# A helical minibinder against a spirochete hemerythrin-like protein

A valine marked the site, sitting where a loop of the target ran into a helix, with a phenylalanine and the chain's N-terminus on the same face. The target was a hemerythrin-like domain-containing protein from unclassified Spirochaetota, possibly a single domain of it, and the binder had 93 residues.

Target sequence: MPFVEWKDELSVGVQSIDAQHKNLLGIINELHDAMQHGKGKDALFSVFEKMSQYADEHFTYEEKILTDHNYPLLAGQKAQHEEFTRKAEEFKEGFDSGRALISVSVLDFLRDWWVSHIAQSDKKYASFLEGKDVK

Starting binder: MSESERELRKILRFALEEGRNYLEHARESDDAEEVLERGRNGMAFYWEEALEVAEIGLEDGDISPETARRILRELKKARARFLRGAEEELARR

Backbone model:
Amino acid sequence: MPFVEWKDELSVGVQSIDAQHKNLLGIINELHDAMQHGKGKDALFSVFEKMSQYADEHFTYEEKILTDHNYPLLAGQKAQHEEFTRKAEEFKEGFDSGRALISVSVLDFLRDWWVSHIAQSDKKYASFLEGKDVK
Amino acid sequence: MSESERELRKILRFALEEGRNYLEHARESDDAEEVLERGRNGMAFYWEEALEVAEIGLEDGDISPETARRILRELKKARARFLRGAEEELARR
């Protein structure tokens, strides 16, 4: 059983966005799996950087769709994305300075943030995009 | 509560939850040995992480030795409980 499961309730009704969400959850599971196989700190950080980079690409993609369709709650969506990016930068700085490791706290944050963000914020725009021919 | 104590308690919660989940998964799996080996590796990782958090917190004066030892003892019990459950599951097969 994976550490975090895709559930159909997480779908926002847009195939391209759902695929990206599935990929993000997959990278979280990759990080967990690396810990369970005793991978070293540099390997764990590499998986975290992969997730952080993919998240930035996903946020850019998602925000463009919402901008192009004049989503009225876009500012709130962007604020949550900025929160994630700021937190990811904190984790990177802690690792780069030797003060912190890619740890259970990081894994817990990623799972909680992504599942919550998708289930709450992204689901709000799902209704808005319904019928607007977004693929 | 200090940041070090919060982190140690988070590790403890994670180990307890994952220990239960690995045992449940193994009971339902045709490949129980592989599931339980992943659980053993996970518990070892959580223990090493907790030792690091405690060491840094003690050095910084962020957590008392008494609090750190208490939480580490609870984590050791959680790991022992998982290991006993794993042995029992393999013995049933």

All structures were modelled, and every statement about binding came from a computed score for the interface, not an experiment.

Two binder helices met the target. Helix 1 ran past target M1, F3, H32 and the stretch from the valine, V104, to R111. Helix 2 faced target M35, Q36, L44, S103 and V104. Each design was built on, and compared with, the best so far, called the working design.

## The surface around target V104

Design 1, F14D/Y22S, made predicted binding much weaker. Binder F14 had rested against target F3, V104, L107 and D108, and Y22 had hydrogen-bonded to target Q36. The variant could not be placed reliably. Aspartate probably suited a greasy patch beside an acid poorly, and serine may have been too short for Q36, but the effects were not separated.

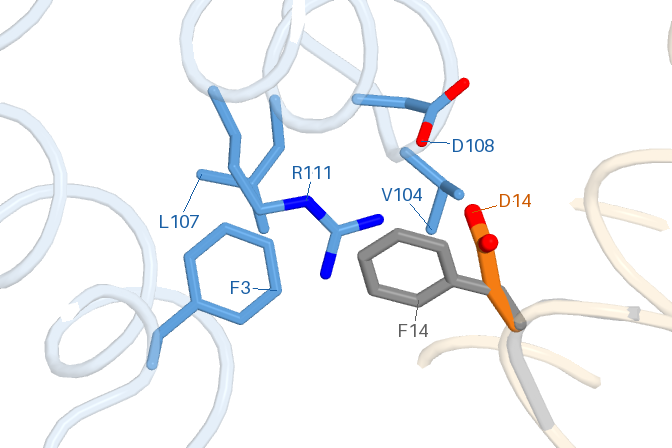
F14D laid onto the earlier pose near target F3, V104, L107 and D108, with the old side chain gray, the new one orange and target residues blue. Throughout, dashed lines are the polar contacts of just the one model drawn; the text goes by what most predictions agree on, which may be fewer bonds.

Design 2, Y46H, was predicted to be severely damaging. The tyrosine had covered target V104 and hydrogen-bonded to Q36. No dependable pose emerged, but the smaller, more polar histidine presumably could not fill that space.

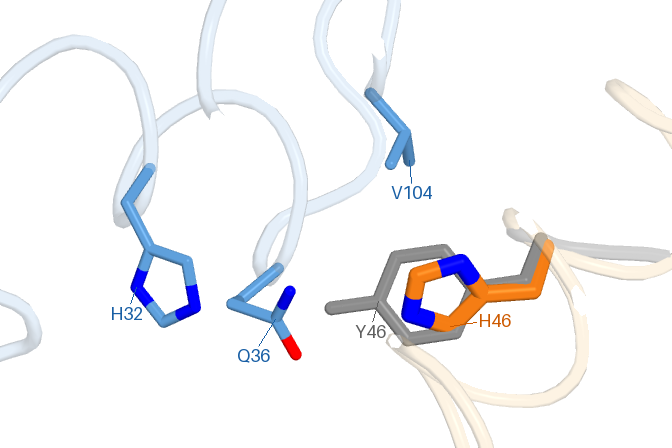
Y46H overlaid on the earlier pose, with target H32, Q36 and V104.

With F14W, design 3 was predicted to bind far worse and had no settled position on the target. Tryptophan kept the aromatic character, so its bulk may have been the difficulty among target F3, V104, L107 and D108.

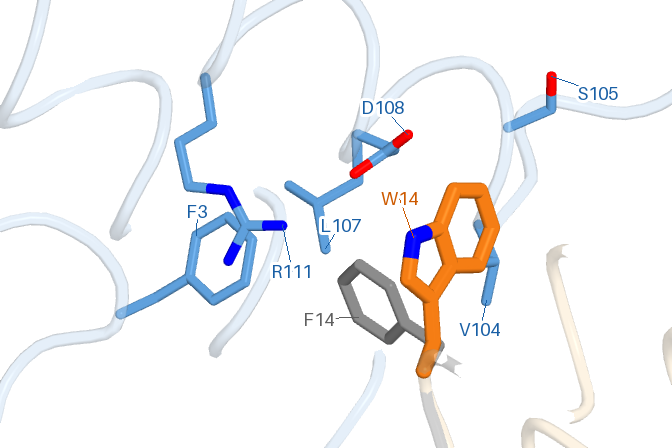
F14W overlaid on the earlier pose, with target F3, V104, L107 and D108.

## Helix 1, from the target's N-terminus to S105

N21R, in design 4, gave higher predicted affinity and was carried forward. The asparagine had made no consistent contact, whereas arginine lay along target M1 and hydrogen-bonded to the backbone of P2. Its long stem and hydrogen-bond-donating tip seemed well matched to an exposed chain end.

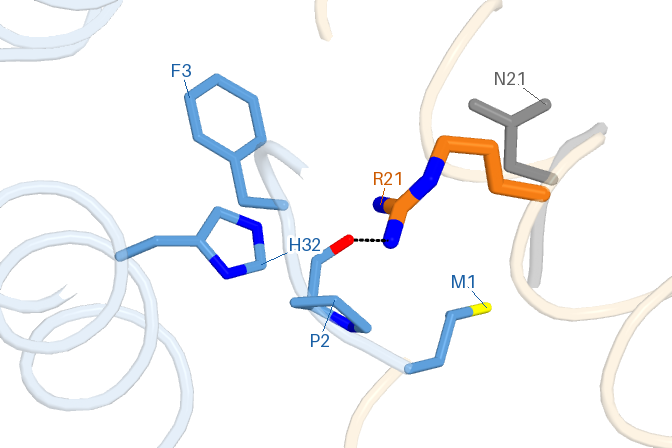
N21R beside target M1, P2 and F3.

Design 5 tried R21D and was inferior by the score. Its pose was uncertain. A short carboxylate would be expected neither to cover target M1 nor to donate a hydrogen bond to P2.

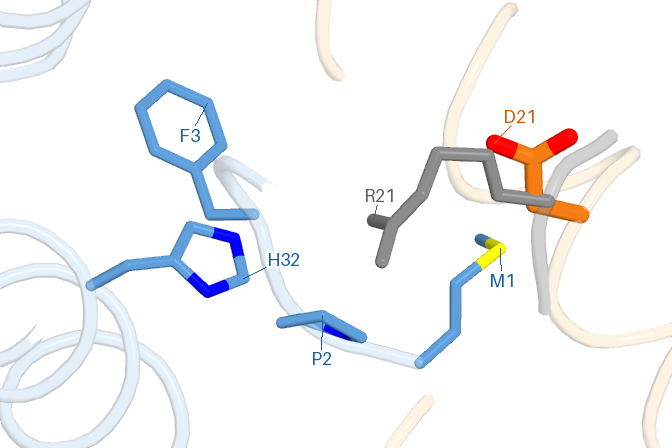
R21D beside target M1, P2 and F3.

Predicted binding was stronger for design 6, K10I/H25E, which became the working design. K10, initially hydrogen-bonded to target S105, had by then only grazed it, while isoleucine settled against both S105 and D108. E25 largely gave up the histidine's contact with target M1, and binder F14 lost L107. The closer fit at position 10 was a plausible cause, though neither mutation was tested alone.

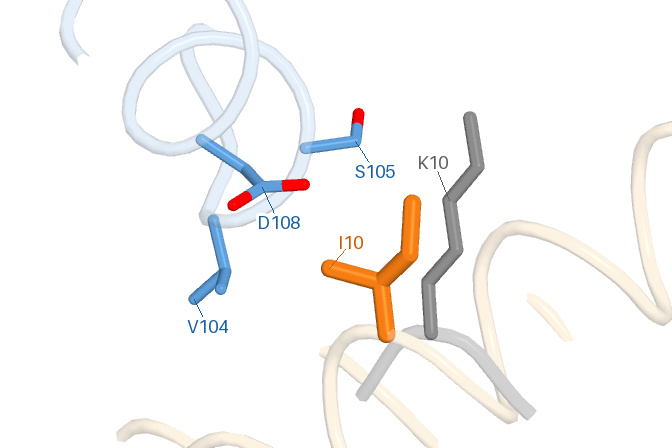
K10I with target V104, S105 and D108.

## Both helices, between target Q36 and V104

Design 7, G42L/E49D, was predicted to bind far better, and both mutations were kept. Where glycine had hardly reached target Q36, leucine lay against H32, M35 and Q36. D49 retained the glutamate's contact with target S103 and hydrogen bond to the V104 backbone, with less contact against V104 otherwise. Binder I11 gained V104 and R38 engaged Q36, while Y46 lost its Q36 hydrogen bond. Filling the gap at position 42 may have helped, as may a shorter acid at the start of the target helix.

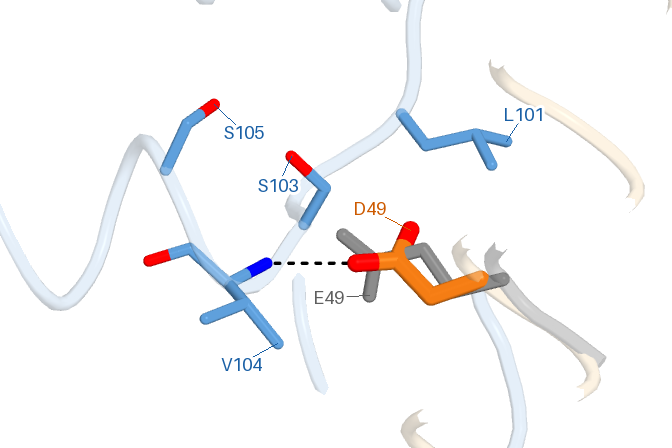
E49D with target L101, S103, V104 and S105.

Predicted affinity was lower for design 8, I10K/F14W. The lysine formed a salt bridge with target D108 and touched V104, and tryptophan added L107 to the phenylalanine's contacts. However, binder R13 lost its own bridge to D108, and E18 lost close contact with target H32. The new contacts may simply have displaced existing ones.

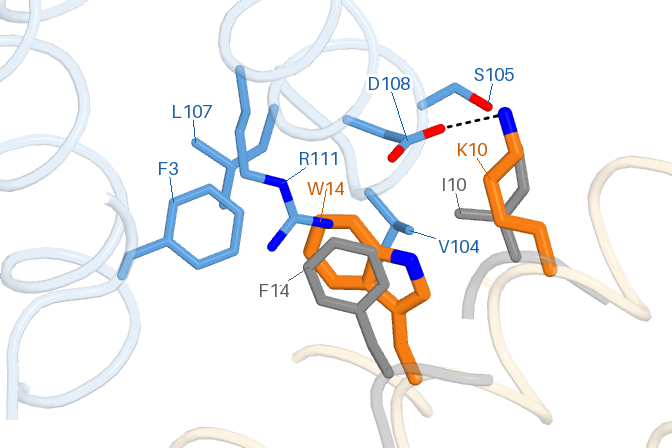
I10K and F14W with target F3, V104, L107 and D108.

Design 9, N41A/L42I, was predicted to bind worse. Alanine could not keep the asparagine's hydrogen bond to the backbone of target Q36, and isoleucine held M35 and Q36 but missed H32. Binder R38 also lost its Q36 hydrogen bond. Either the missing amide or the altered branching could have been responsible.

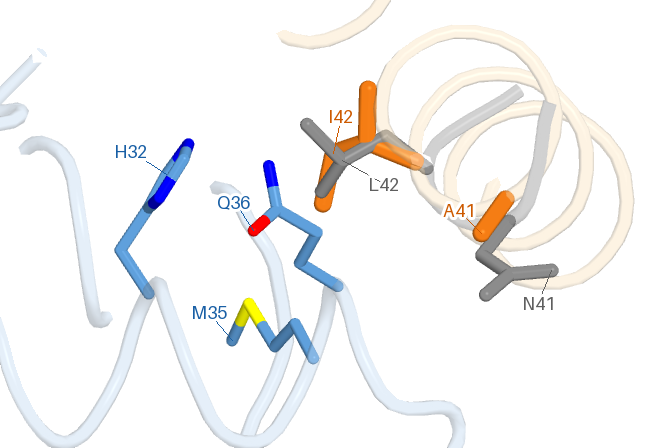
N41A and L42I with target H32, M35 and Q36.

R21H/Y46R left design 10 far inferior by the score, without a trustworthy pose. It replaced the arginine at target M1 and put a charge where tyrosine had covered V104. The latter echoed Y46H, although both mutations may have contributed.

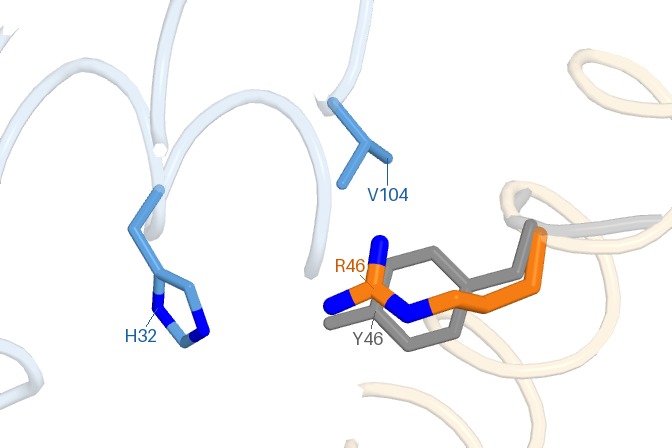
Y46R overlaid on the earlier pose, with target H32 and V104.

In design 11, R38G was predicted to be advantageous and joined the working design. The arginine had touched and hydrogen-bonded to target Q36, which glycine scarcely reached. Binder F14 regained target L107, and Y22 took over from E18 in lying against H32. The contacts did not readily explain the gain; removing a long side chain may have let the helices reseat.

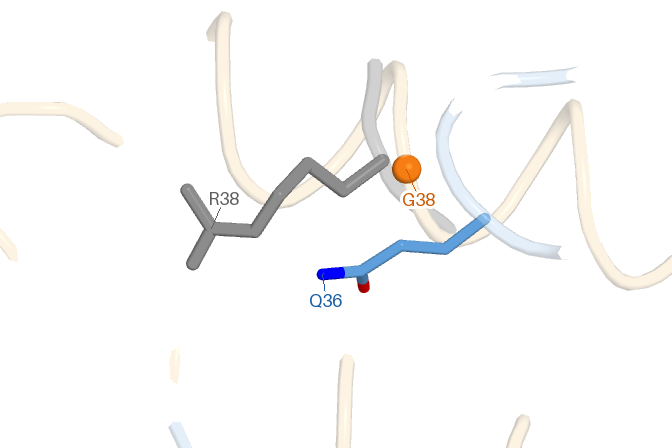
R38G beside target Q36.

## The patch at target F3 and the loop at L101

Design 12, F14L/D60E, was superior by the score and was adopted. Leucine kept target F3, V104 and D108 but not L107, and position 60 only brushed target R99 with either acid. Binder E17 gained a salt bridge to R111, E18 reached F3, and the G38 backbone hydrogen-bonded to Q36, while a few contacts around H32, M35 and Q36 lapsed. A smaller hydrophobe may have seated helix 1 better, though D60E could not be discounted.

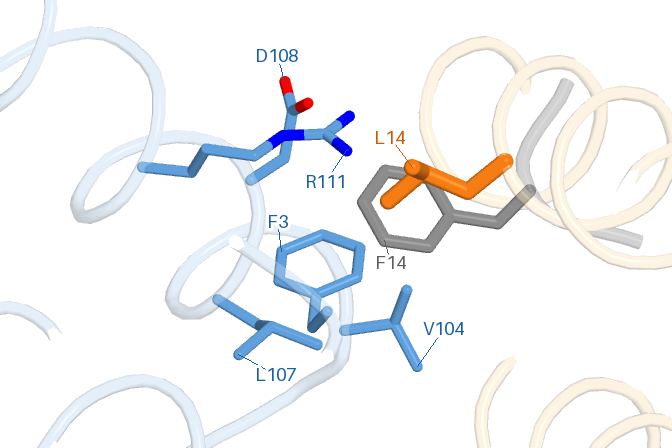
F14L with target F3, V104, L107, D108 and R111.

Predicted binding was much weaker with E18K/I56Y, design 13. Lysine traded the glutamate's hydrogen bond to target H32 for one to the F3 backbone and brought a positive charge near R111. Tyrosine kept the isoleucine's contact with target L101 and added R99, including a backbone hydrogen bond. Binder R21 and G38 lost their hydrogen bonds to P2 and Q36. Charge repulsion or a shift caused by the larger ring could have outweighed the additions.

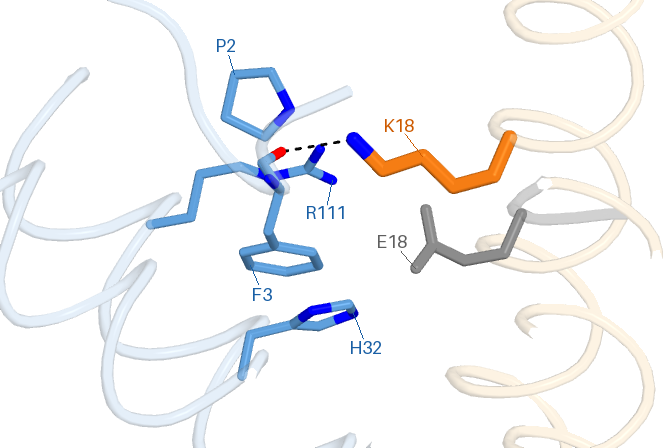
E18K with target P2, F3, H32 and R111.

Design 14, F45L/D49W, was predicted to be very damaging, and its placement was unresolved. Binder F45 had spanned target M35, L44 and V104, and D49 had bonded to the V104 backbone. Leucine probably covered less of that surface, while tryptophan offered bulk in place of a small hydrogen-bond acceptor.

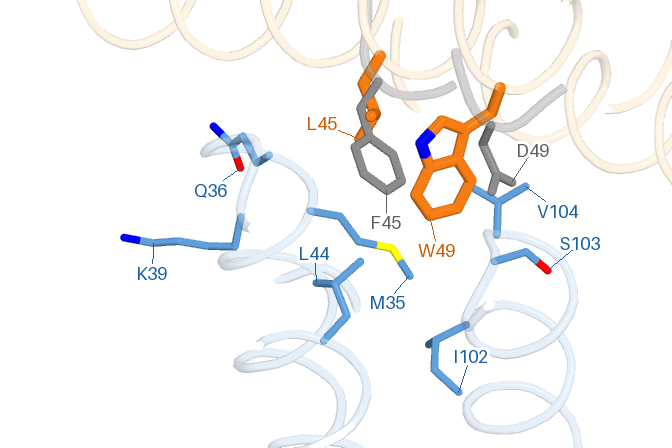
F45L and D49W with target M35, L44, S103 and V104.

## The rim and the neighboring helix faces

R21I lowered the predicted affinity of design 15. Isoleucine still touched target M1 but could not hydrogen-bond to P2. Farther away, binder E7 lost its bond to target S105 and I56 left L101. Nonpolar contact alone was apparently no substitute for the arginine.

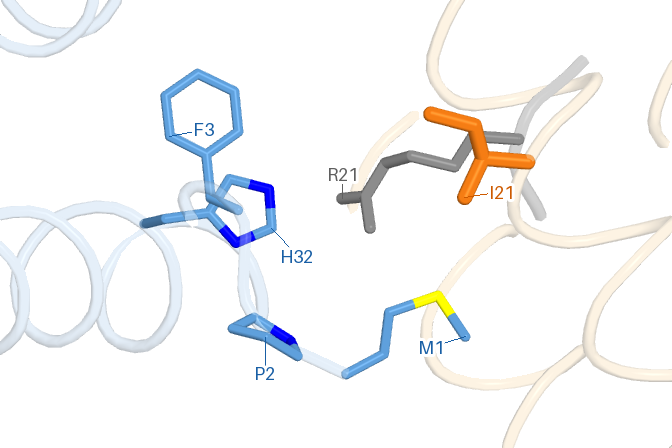
R21I beside target M1, P2 and F3.

Design 16, E52P, was predicted to bind far worse. The glutamate had formed a salt bridge with target K41 and leaned on L101, whereas proline made no lasting contact. Binder I56 also lost L101 and G38 lost its Q36 hydrogen bond, despite new contacts at H32 and M35. Proline may have distorted helix 2 as well as removing the charge.

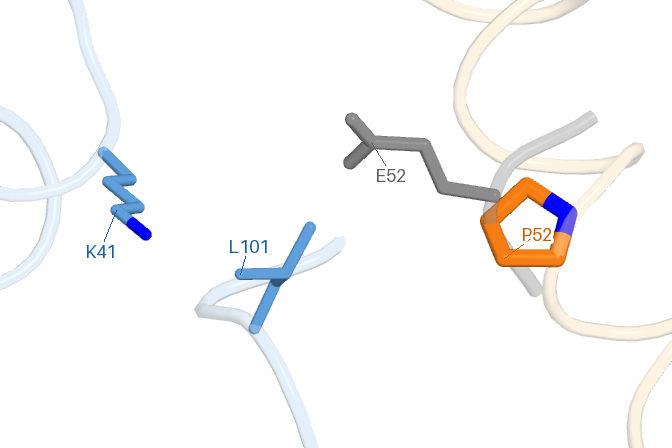
E52P with target K41 and L101.

For design 17, L14F/R21P, predicted affinity was much lower. Phenylalanine recovered target L107, but proline lost both M1 and P2. Binder E7 came away from S105, and the bridge from E17 to target R111 disappeared. Since phenylalanine had served in earlier working designs, the mid-helix proline was the likelier main cause.

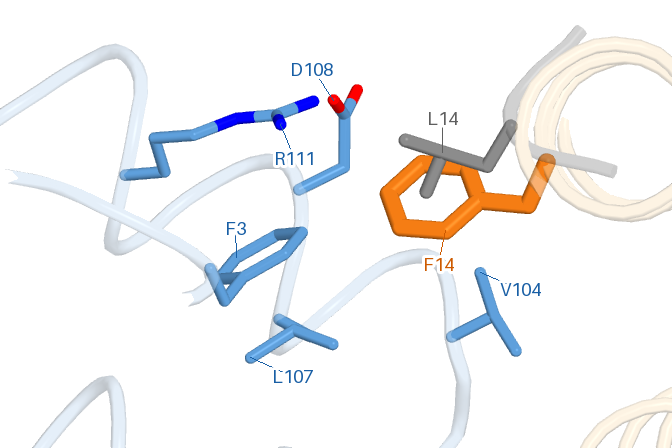
L14F with target F3, V104, L107, D108 and R111.

Design 18, I10L/Y22H, was far inferior by the score. Leucine touched target S105 and D108 just as isoleucine had, and histidine kept the Q36 hydrogen bond but lost the tyrosine's contact with M1. Binder R13 lost its bridge to D108, and L14 left F3. These modest substitutions seemed to have shifted helix 1, though which did so was unclear.

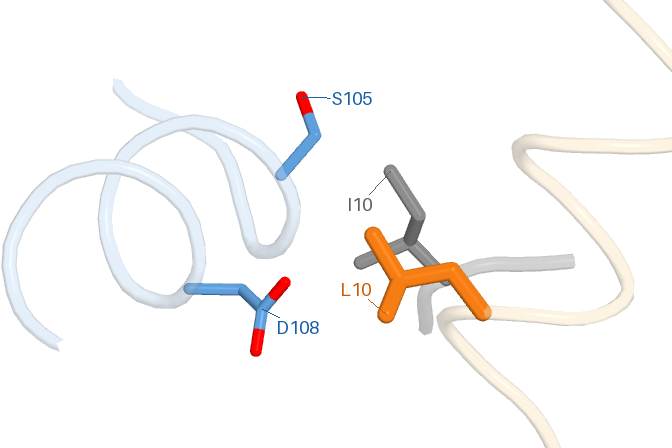
I10L with target S105 and D108.

G39Y/D49I, in design 19, made predicted binding much weaker. Glycine had lain at the fringe of target Q36, and tyrosine found no steady partner. Isoleucine only skimmed target L101 and S103, giving up the aspartate's hydrogen bond to the V104 backbone, and binder L14 lost F3. Losing that polar anchor was a likely cost, but an unaccommodated tyrosine could have added to it.

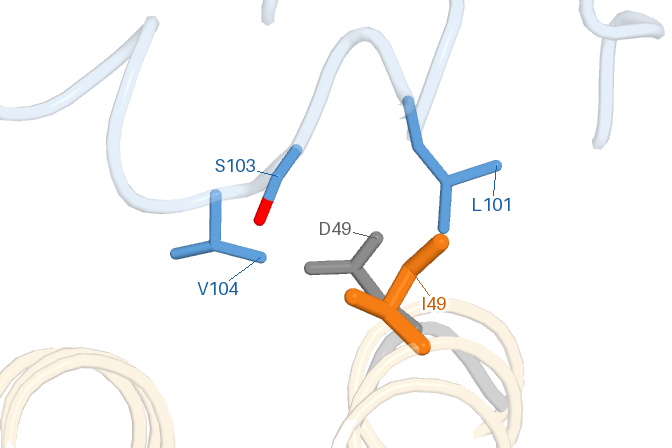
D49I with target L101, S103 and V104.

## The whole interface

Design 12 was the best overall, with a confidently modelled interface and far stronger predicted binding than the start. It carried K10I/F14L/N21R/H25E/R38G/G42L/E49D/D60E.

Final binder: MSESERELRIILRLALEEGRRYLEEARESDDAEEVLEGGRNLMAFYWEDALEVAEIGLEEGDISPETARRILRELKKARARFLRGAEEELARR

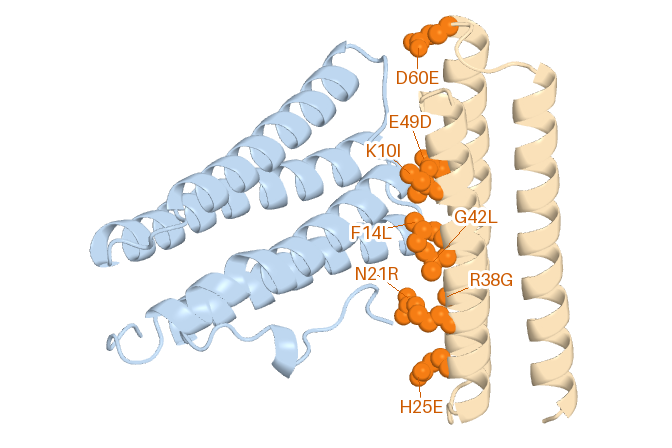
The final complex, with the target pale blue, the binder pale orange and side chains that differ from the start as orange spheres.

The predictions favored a nonpolar collar around target V104, made of binder I11, L14, F45 and Y46, with I10 against S105 and D108 and L42 against H32 and Q36. Position 14 did best with a moderately sized hydrophobe, and positions 45 and 46 with their original aromatic rings. Position 49 appeared to need an acid that could accept a hydrogen bond from the V104 backbone. Much of this evidence came from paired mutations, so individual contributions remained uncertain.

Around that center, the favored design placed arginine at 21 for target M1 and the P2 backbone, and glycine at 38 beside Q36, both supported by single mutations. Binder E7, E18 and Y22 hydrogen-bonded to target S105, H32 and Q36, while R13, E17 and E52 paired with target D108, R111 and K41.

The predictions argued against tryptophan at 14, histidine at 46, short or purely nonpolar residues at 21, and proline within the contacting helices. With less certainty, they also disfavored a charge at 14 or 46, a positive residue at 18 near target R111, and a hydrophobe in place of the acid at 49.